Q: What is the target, and where does the antibody sit on it?

A: It is an ArnR1-like winged helix-turn-helix domain-containing protein from a marine sediment metagenome. The antibody Fv covers a mostly helical surface that includes the sequence's last helix. All structures and outcomes here are computed predictions, not laboratory measurements.

Q: The target sequence is: MLTETERAVLEEIGTKSPQTLAQLKRNLDPNPMVGTETILGGLKRLRSVLEELVAKGLLSSQQDSGAPTKYSITAKGMRELNS

The starting Fv is: VH: EVQLQQSGPELVKPGASVKMSCKASGYIRTKYALHWNKQSHGKSLEWIGYIDLYSGQTGYNHKFKGKATLTVDKSSSTAYMDVRTLTSEDSAVYYCGRLTTSSNDYWGQGTTLTVSS VL: DVLMTQTPLSLPVSLGDQASISCRSSQTLLDSDGDTDLEWYLQKPGQSPKLLIYKVSNRASGVPDRFSGSGSGTDFTLKISRVEAEDLGVYYCFQDFRDTLTFGGGTKLEIK

The two are predicted to dock like this:
């Protein structure tokens, strides 16, 4: 069963794939002047959530040499969002 | 209650394209992916891909890339599948379904495609 | 791609018999958190497929307890303790390990 935070991250990537960590943080916090740390708490926590979702097979990740890691939703992830 | 209504049967010639539809009623979620499946006569199901009715996000079985294209009309909650360059191998019943990792799934009634010269 | 192999292809039974259907995957379906999204679908004659079992052993809503699923890794089994006429149709196993969604070849349950 996904945590509320894990589901929110999965939903965002399900809307738009692929995303880097920086893109995802920006999309989950669309107005930096408002300050929405309550969703995730920061980049370290967001990375941990992404790694867990990859481990569960709900996301896939790809990292080219010298580039940021990109995360994409899997077909399993989309079926999870239907649940 | 969710219902998926698919378009009627199609009889087409080889080389043509066909566009079939799947309309979702009772749509109440911001995530609602429809999965398309092919079932040739007397054979198993083959997953084609998904499309999310809200975002238009798609994912395809690599076997069907270039063959099938999924689109959505978000205002009518209707997904479309375009199958191009038809051959007799494309003759099948095509299903749309809301597949889940939990206890509730919903399937359309199927669209029968017959490709005949 | 993960290949799903079902046996038998056809399973003739008498009403009241126990039925057993096997599904084998070409790769382990156990993910890193110990979960396995192996499912069974039933397609009754003239109908669309319908989910029967999810996550190896959980019955979908409205599925009678005479249906049970088991297995792990690459080997999975669906059992029907006492076959009834309404159980006739084609049974498919299904997996969604990562990016691939694959159905087995099907097992037709039919009366002798």
């Amino acid at each position: 069963m996904l945590t509320e935070t894990e589901r929110a991250v999965l939903e965002e990537i399900g809307t738009k794939s692929p995303q880097t960590l920086a893109q995802l943080k920006r999309n989950l916090d669309p107005n930096p002047m408002v300050g929405t740390e309550t969703i995730l708490g920061g980049l370290k926590r967001l990375r941990s959530v992404l790694e867990e979702l990859v481990a569960k097979g709900l996301l896939s990740s790809q990292q080219d040499s010298g580039a940021p890691t990109k995360y994409s939703i899997t077909a399993k992830g989309m079926r999870e969002l239907n649940s | 209650e969710v219902q998926l209504q698919q378009s009627g049967p199609e009889l087409v010639k080889p080389g043509a394209s066909v566009k079939m539809s799947c309309k979702a009623s009772g749509y109440i979620r911001t995530k609602y992916a429809l999965h398309w499946n092919k079932q040739s006569h007397g054979k198993s199901l083959e997953w084609i891909g998904y499309i999310d009715l809200y975002s238009g996000q798609t994912g395809y079985n690599h076997k069907f890339k270039g063959k099938a294209t999924l689109t959505v009309d978000k205002s009518s909650s209707t997904a479309y599948m375009d199958v191009r360059t038809l051959t007799s191998e494309d003759s099948a019943v095509y299903y749309c379904g809301r597949l889940t990792t939990s206890s509730n799934d919903y399937w359309g009634q199927g669209t029968t495609l017959t490709v005949s010269s | 791609d993960v290949l799903m192999t079902q046996t038998p292809l056809s399973l003739p039974v008498s009403l009241g018999d126990q039925a057993s259907i096997s599904c084998r995957s070409s790769q382990t379906l156990l993910d890193s958190d110990g979960d396995t999204d192996l499912e069974w679908y039933l397609q009754k004659p003239g109908q669309s497929p319908k989910l029967l079992i999810y996550k190896v052993s959980n019955r979908a809503s409205g599925v009678p307890d005479r249906f049970s699923g088991s297995g792990s890794g690459t080997d999975f089994t669906l059992k029907i303790s006492r076959v009834e006429a309404e159980d006739l149709g084609v049974y498919y196993c299904f997996q969604d390990f990562r990016d691939t969604l694959t159905f087995g070849g099907g097992t037709k349950l039919e009366i002798k």

How are residues identified?

A: HC and LC mark the antibody's heavy and light chains, each numbered sequentially. Residues without a chain label belong to the target. Each variant is compared with the working design, initially this Fv.

Q: What does HC Thr100→Leu do?

A: It scores far below the working design. In CDR-H3, the threonine rests against Asn82 while its backbone hydrogen-bonds to Arg79. With leucine, no reliable pose emerges, perhaps because the larger side chain does not fit.

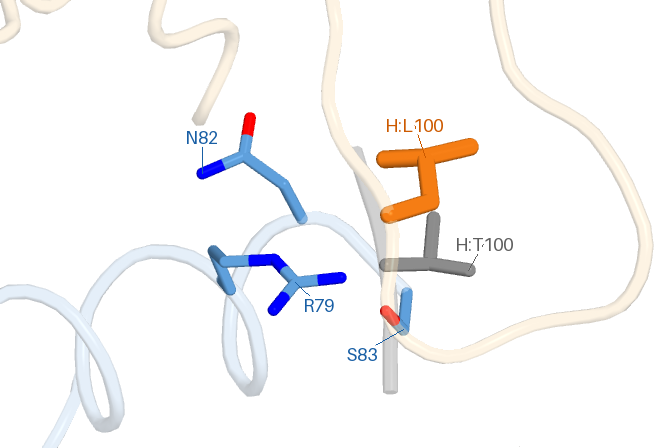
HC Thr100→Leu near Arg79, Asn82 and Ser83, with the old side chain gray, the new one orange and target residues blue. Each close-up shows one of several predicted models, with close polar atoms joined by dashes; a bond that most other predictions lack is treated as absent in the text.

Q: And next door, HC Leu99→Arg?

A: The predicted effect is strongly negative. The leucine lies against Arg79 and bonds to Asn82 through its backbone. The variant cannot be placed with confidence, though repulsion between the two arginines is a plausible cause.

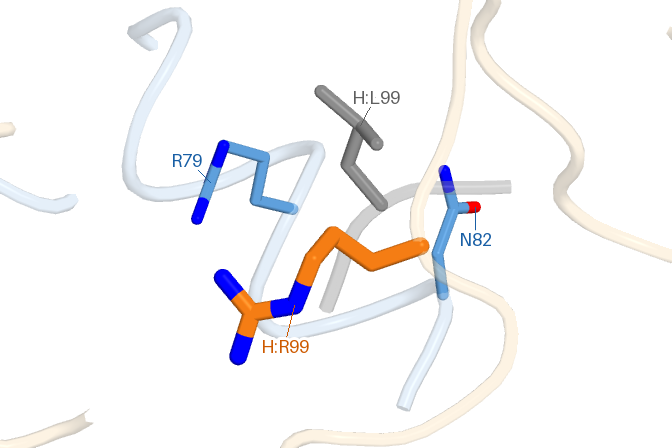
HC Leu99→Arg with target Arg79 and Asn82.

Q: What about LC Asp31→Glu + LC Asp37→Asn, in CDR-L1?

A: This pair scores above the working design and replaces it. The longer glutamate keeps the salt bridge to Lys76, while the neutral asparagine gives up its bridge but still touches that lysine. Elsewhere, HC Gln57 gains a hydrogen bond to the Gly14 backbone. This comparison cannot credit either change alone.

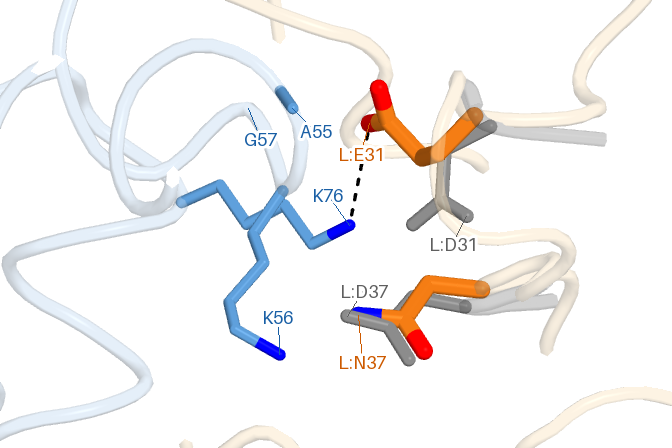
LC Asp31→Glu + LC Asp37→Asn with target Lys56 and Lys76.

Q: How does LC Glu39→Arg fare?

A: It scores far below the working design. This CDR-L1 glutamate forms a salt bridge with Arg79. Arginine puts a positive charge there instead, probably turning attraction into repulsion.

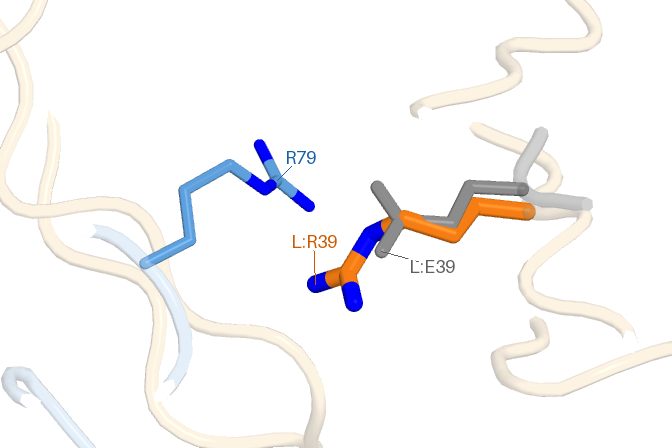
LC Glu39→Arg with target Arg79.

Q: And LC Asp96→Trp, in CDR-L3?

A: Its predicted effect is strongly negative. The aspartate touches Lys76 and pairs with Arg79, whereas the tryptophan variant has no dependable pose. Lost charge and added bulk may both contribute.

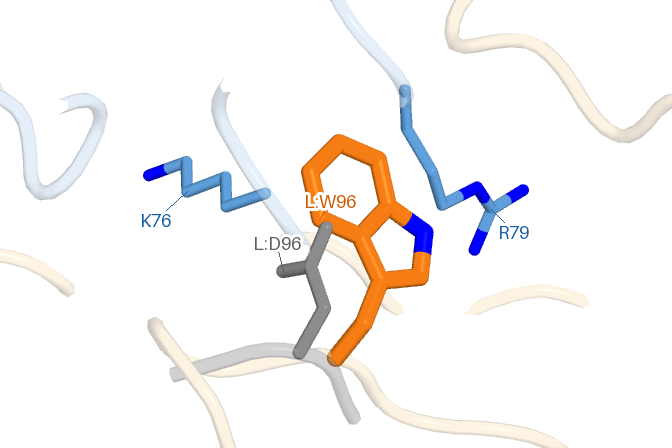
LC Asp96→Trp with target Lys76 and Arg79.

Q: What happens with LC Asn37→Lys?

A: The variant scores below the working design. Lysine touches Lys76 as asparagine does, but brings like charges together. The position seems to accept an acidic or neutral residue more readily than a basic one.

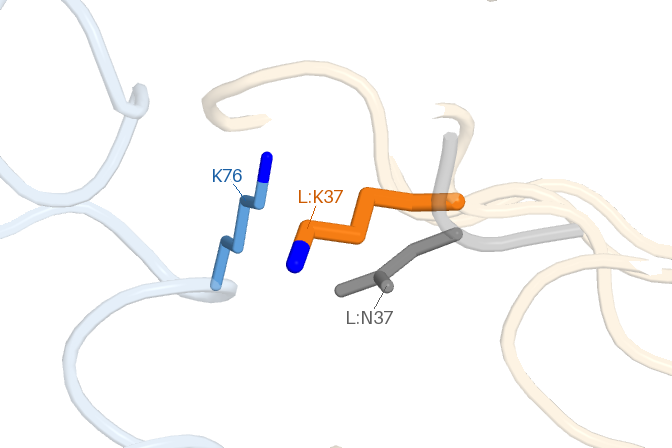
LC Asn37→Lys with target Lys76.

Q: What about LC Asp96→Pro?

A: The predicted effect is large and negative. Proline only grazes Lys76 and Arg79, and the salt bridge disappears. Since tryptophan also fares badly here, the missing carboxylate is the likely common cause.

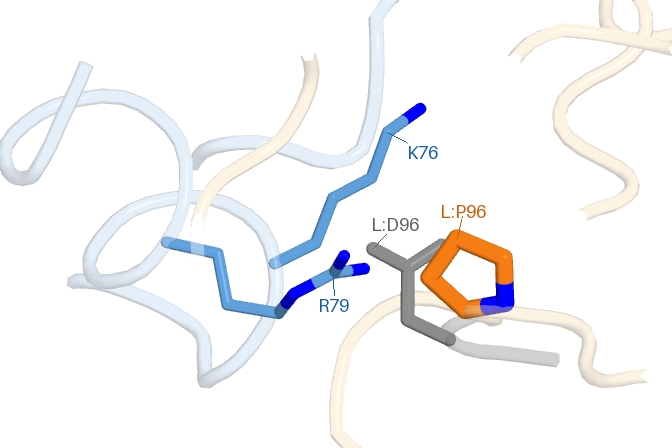
LC Asp96→Pro with target Lys76 and Arg79.

Q: In CDR-H2, what does HC Asp52→Gln do?

A: The predicted effect is positive, and this becomes the working design. Glutamine keeps the contact with Met78 and adds a hydrogen bond to the Gly14 backbone. A longer, neutral amide can donate that bond and may suit the greasy methionine better than a charge does.

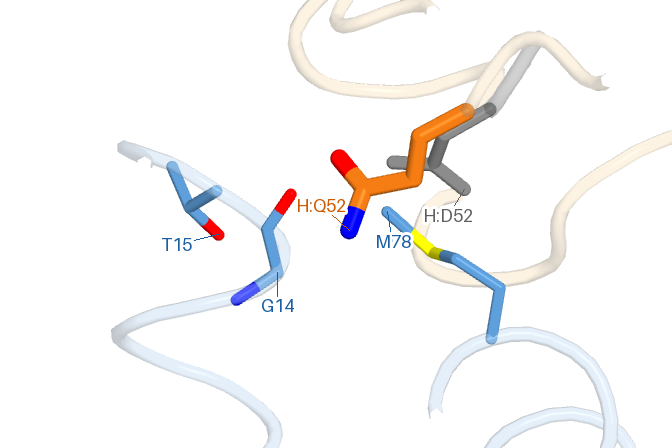
HC Asp52→Gln with target Gly14, Thr15 and Met78.

Q: And HC Tyr32→Leu, in CDR-H1?

A: It scores about level, so tyrosine stays. The ring lies against Asn82, which leucine hardly reaches. Contacts gained elsewhere, including a bond from HC Arg29 to the Ser83 backbone, may offset the loss.

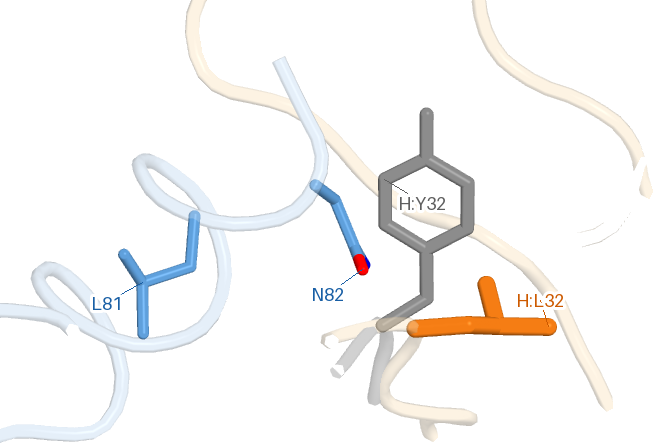
HC Tyr32→Leu with target Leu81 and Asn82.

Q: How about HC Thr101→Ser + LC Leu101→Ile?

A: Together they score below the working design. In CDR-H3, serine keeps the hydrogen bonds to Glu80 and Ser83 but, lacking threonine's methyl group, no longer leans on Arg79. In CDR-L3, isoleucine touches Ala75 as leucine does. Looser packing around Arg79 may matter, but neither change is isolated.

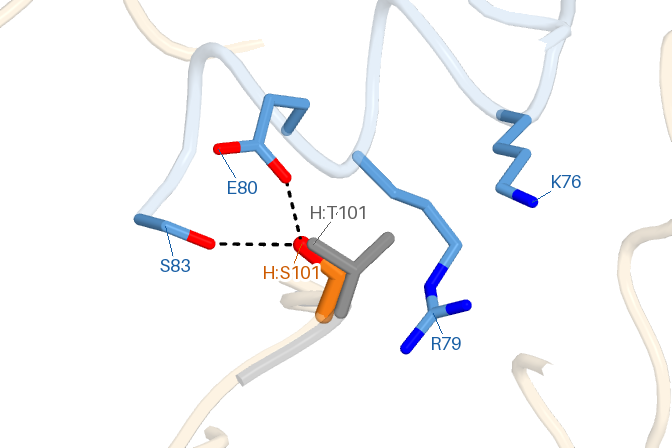
HC Thr101→Ser with target Arg79, Glu80 and Ser83.

Q: What does LC Glu31→Asp do alone?

A: This reversal has a negative predicted effect. Aspartate still pairs with Lys76 but loses the contact with Lys56. That suggests glutamate's extra reach is useful and contributes to the earlier paired gain.

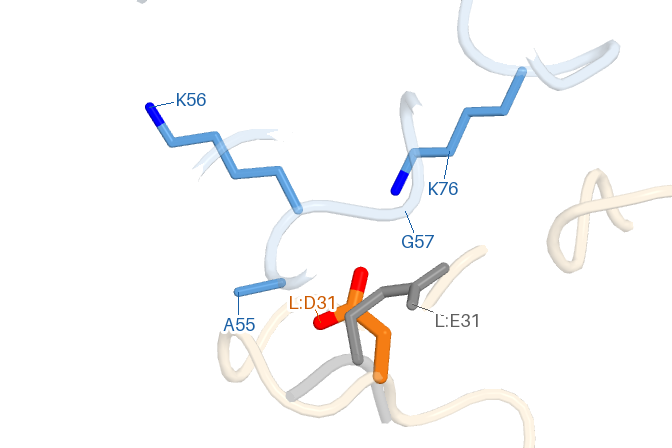
LC Glu31→Asp with target Ala55, Lys56 and Lys76.

Q: And LC Asp99→Glu?

A: It scores below the working design. This CDR-L3 aspartate sits against Thr74 and hydrogen-bonds to the Ala75 backbone. Glutamate loses both interactions despite its identical charge, so the shorter side chain appears to fit better.

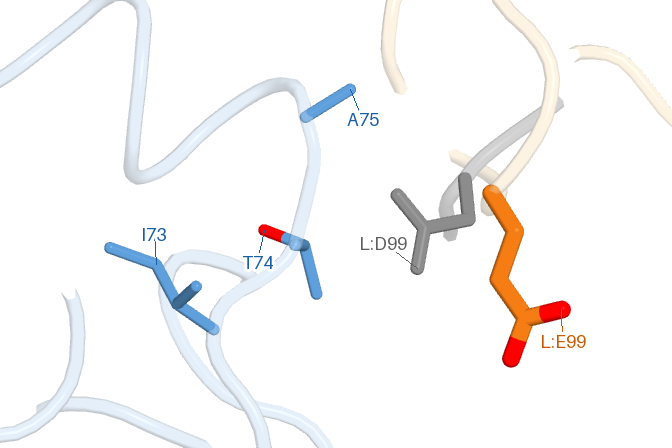
LC Asp99→Glu with target Ile73, Thr74 and Ala75.

Q: What comes of HC Tyr50→Lys + LC Glu31→Met?

A: The predicted effect is strongly negative. The pair removes a CDR-H2 ring lying on Ala75 and Met78, along with an acid that meets Lys56 and Lys76. No trustworthy pose results, and either loss could be responsible.

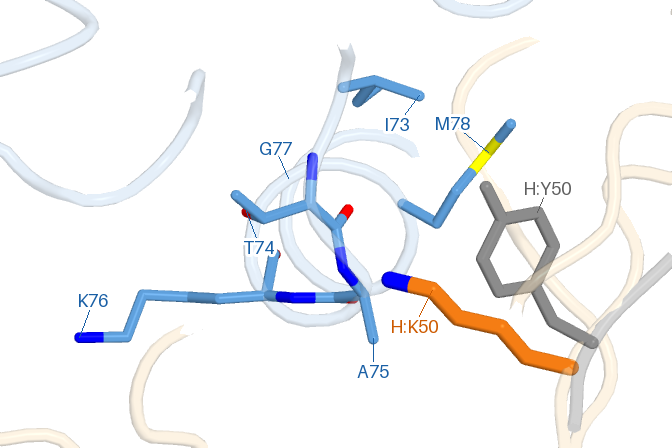
HC Tyr50→Lys, laid onto the earlier design's pose, with target Ala75 and Met78.

Q: And LC Glu31→Asp + LC Asp96→Ser?

A: This variant scores below the working design. Here LC Asp31 keeps both lysine contacts, while serine trades salt bridges to Lys76 and Arg79 for a hydrogen bond to Arg79. The aspartate change is unfavorable by itself, so serine's share is unclear.

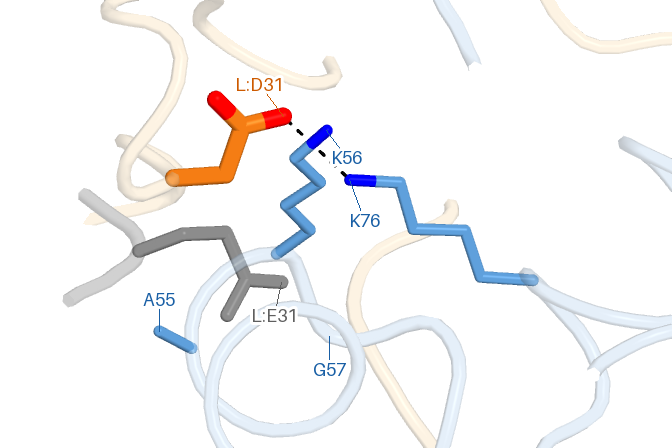
LC Glu31→Asp with target Lys56, Gly57 and Lys76.

Q: What about LC Glu31→Trp + LC Phe94→Leu?

A: That combination scores far below the working design. Tryptophan lies along Ala55, Lys56 and Gly57 but forfeits the salt bridge to Lys76. In CDR-L3, leucine scarcely reaches Arg79, against which phenylalanine rests. Either or both could explain the drop.

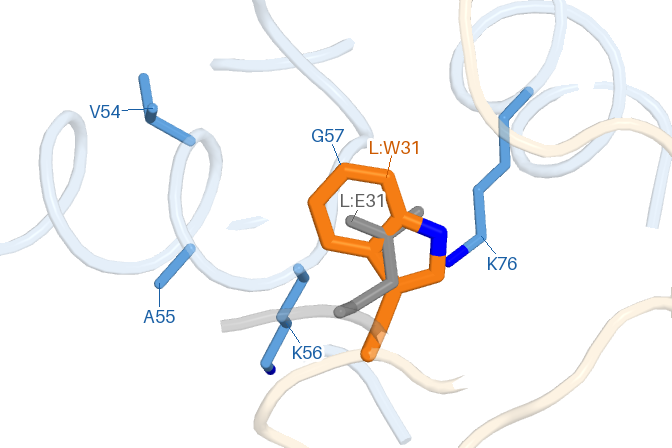
LC Glu31→Trp with target Ala55, Lys56, Gly57 and Lys76.

Q: How does HC Lys31→Asn fare?

A: It scores above the working design and is kept. This CDR-H1 lysine only brushes Glu11. Asparagine hydrogen-bonds to Glu11 and the Leu81 backbone, and nestles against Leu81, suggesting that a compact amide fits better. HC Arg29 also gains bonds to the backbone of Leu81, Asn82 and Ser83, although the CDR-H2 bonds to Gly14 are lost.

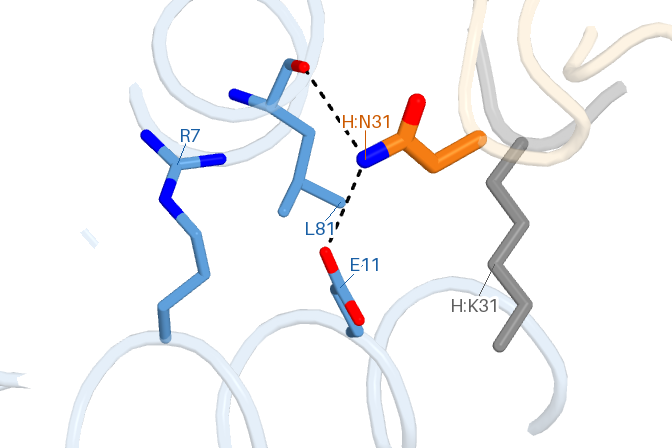
HC Lys31→Asn with target Arg7, Glu11 and Leu81.

Q: Which design is best overall?

A: The one carrying HC Lys31→Asn + HC Asp52→Gln + LC Asp31→Glu + LC Asp37→Asn. It scores far above the start, and its interface is predicted with confidence.

Its sequence is: VH: EVQLQQSGPELVKPGASVKMSCKASGYIRTNYALHWNKQSHGKSLEWIGYIQLYSGQTGYNHKFKGKATLTVDKSSSTAYMDVRTLTSEDSAVYYCGRLTTSSNDYWGQGTTLTVSS VL: DVLMTQTPLSLPVSLGDQASISCRSSQTLLESDGDTNLEWYLQKPGQSPKLLIYKVSNRASGVPDRFSGSGSGTDFTLKISRVEAEDLGVYYCFQDFRDTLTFGGGTKLEIK

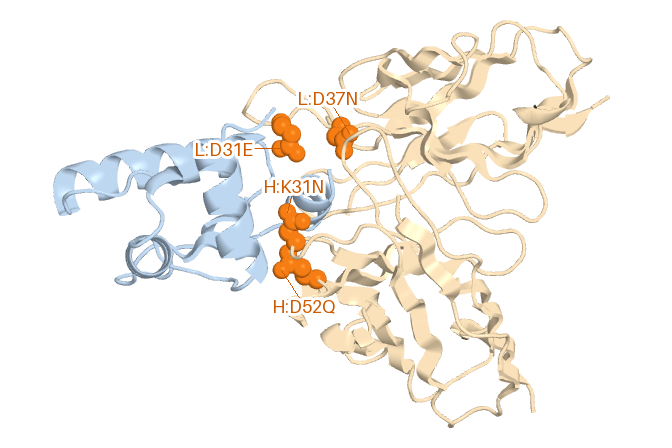
The final complex, with the target pale blue, the binder pale orange and side chains that differ from the start as orange spheres.

Q: What does this target want from a binder?

A: The predictions favor light-chain acids around Lys76 and Arg79, namely LC Glu31, LC Glu39 and LC Asp96. Length counts too, with glutamate preferred at LC 31 and aspartate at LC 99. On the heavy chain, they favor neutral amides: HC Asn31 by Glu11 and Leu81, and HC Gln52 by Met78.

They also favor keeping HC Leu99 and HC Thr100 along the last helix. HC Tyr50, HC Thr101 and LC Phe94 look worth retaining for their packing, though that evidence comes only from paired changes. The predictions argue against positive charges beside Lys76 or Arg79, removing the acid at LC 96, and a bulky residue such as leucine at HC 100.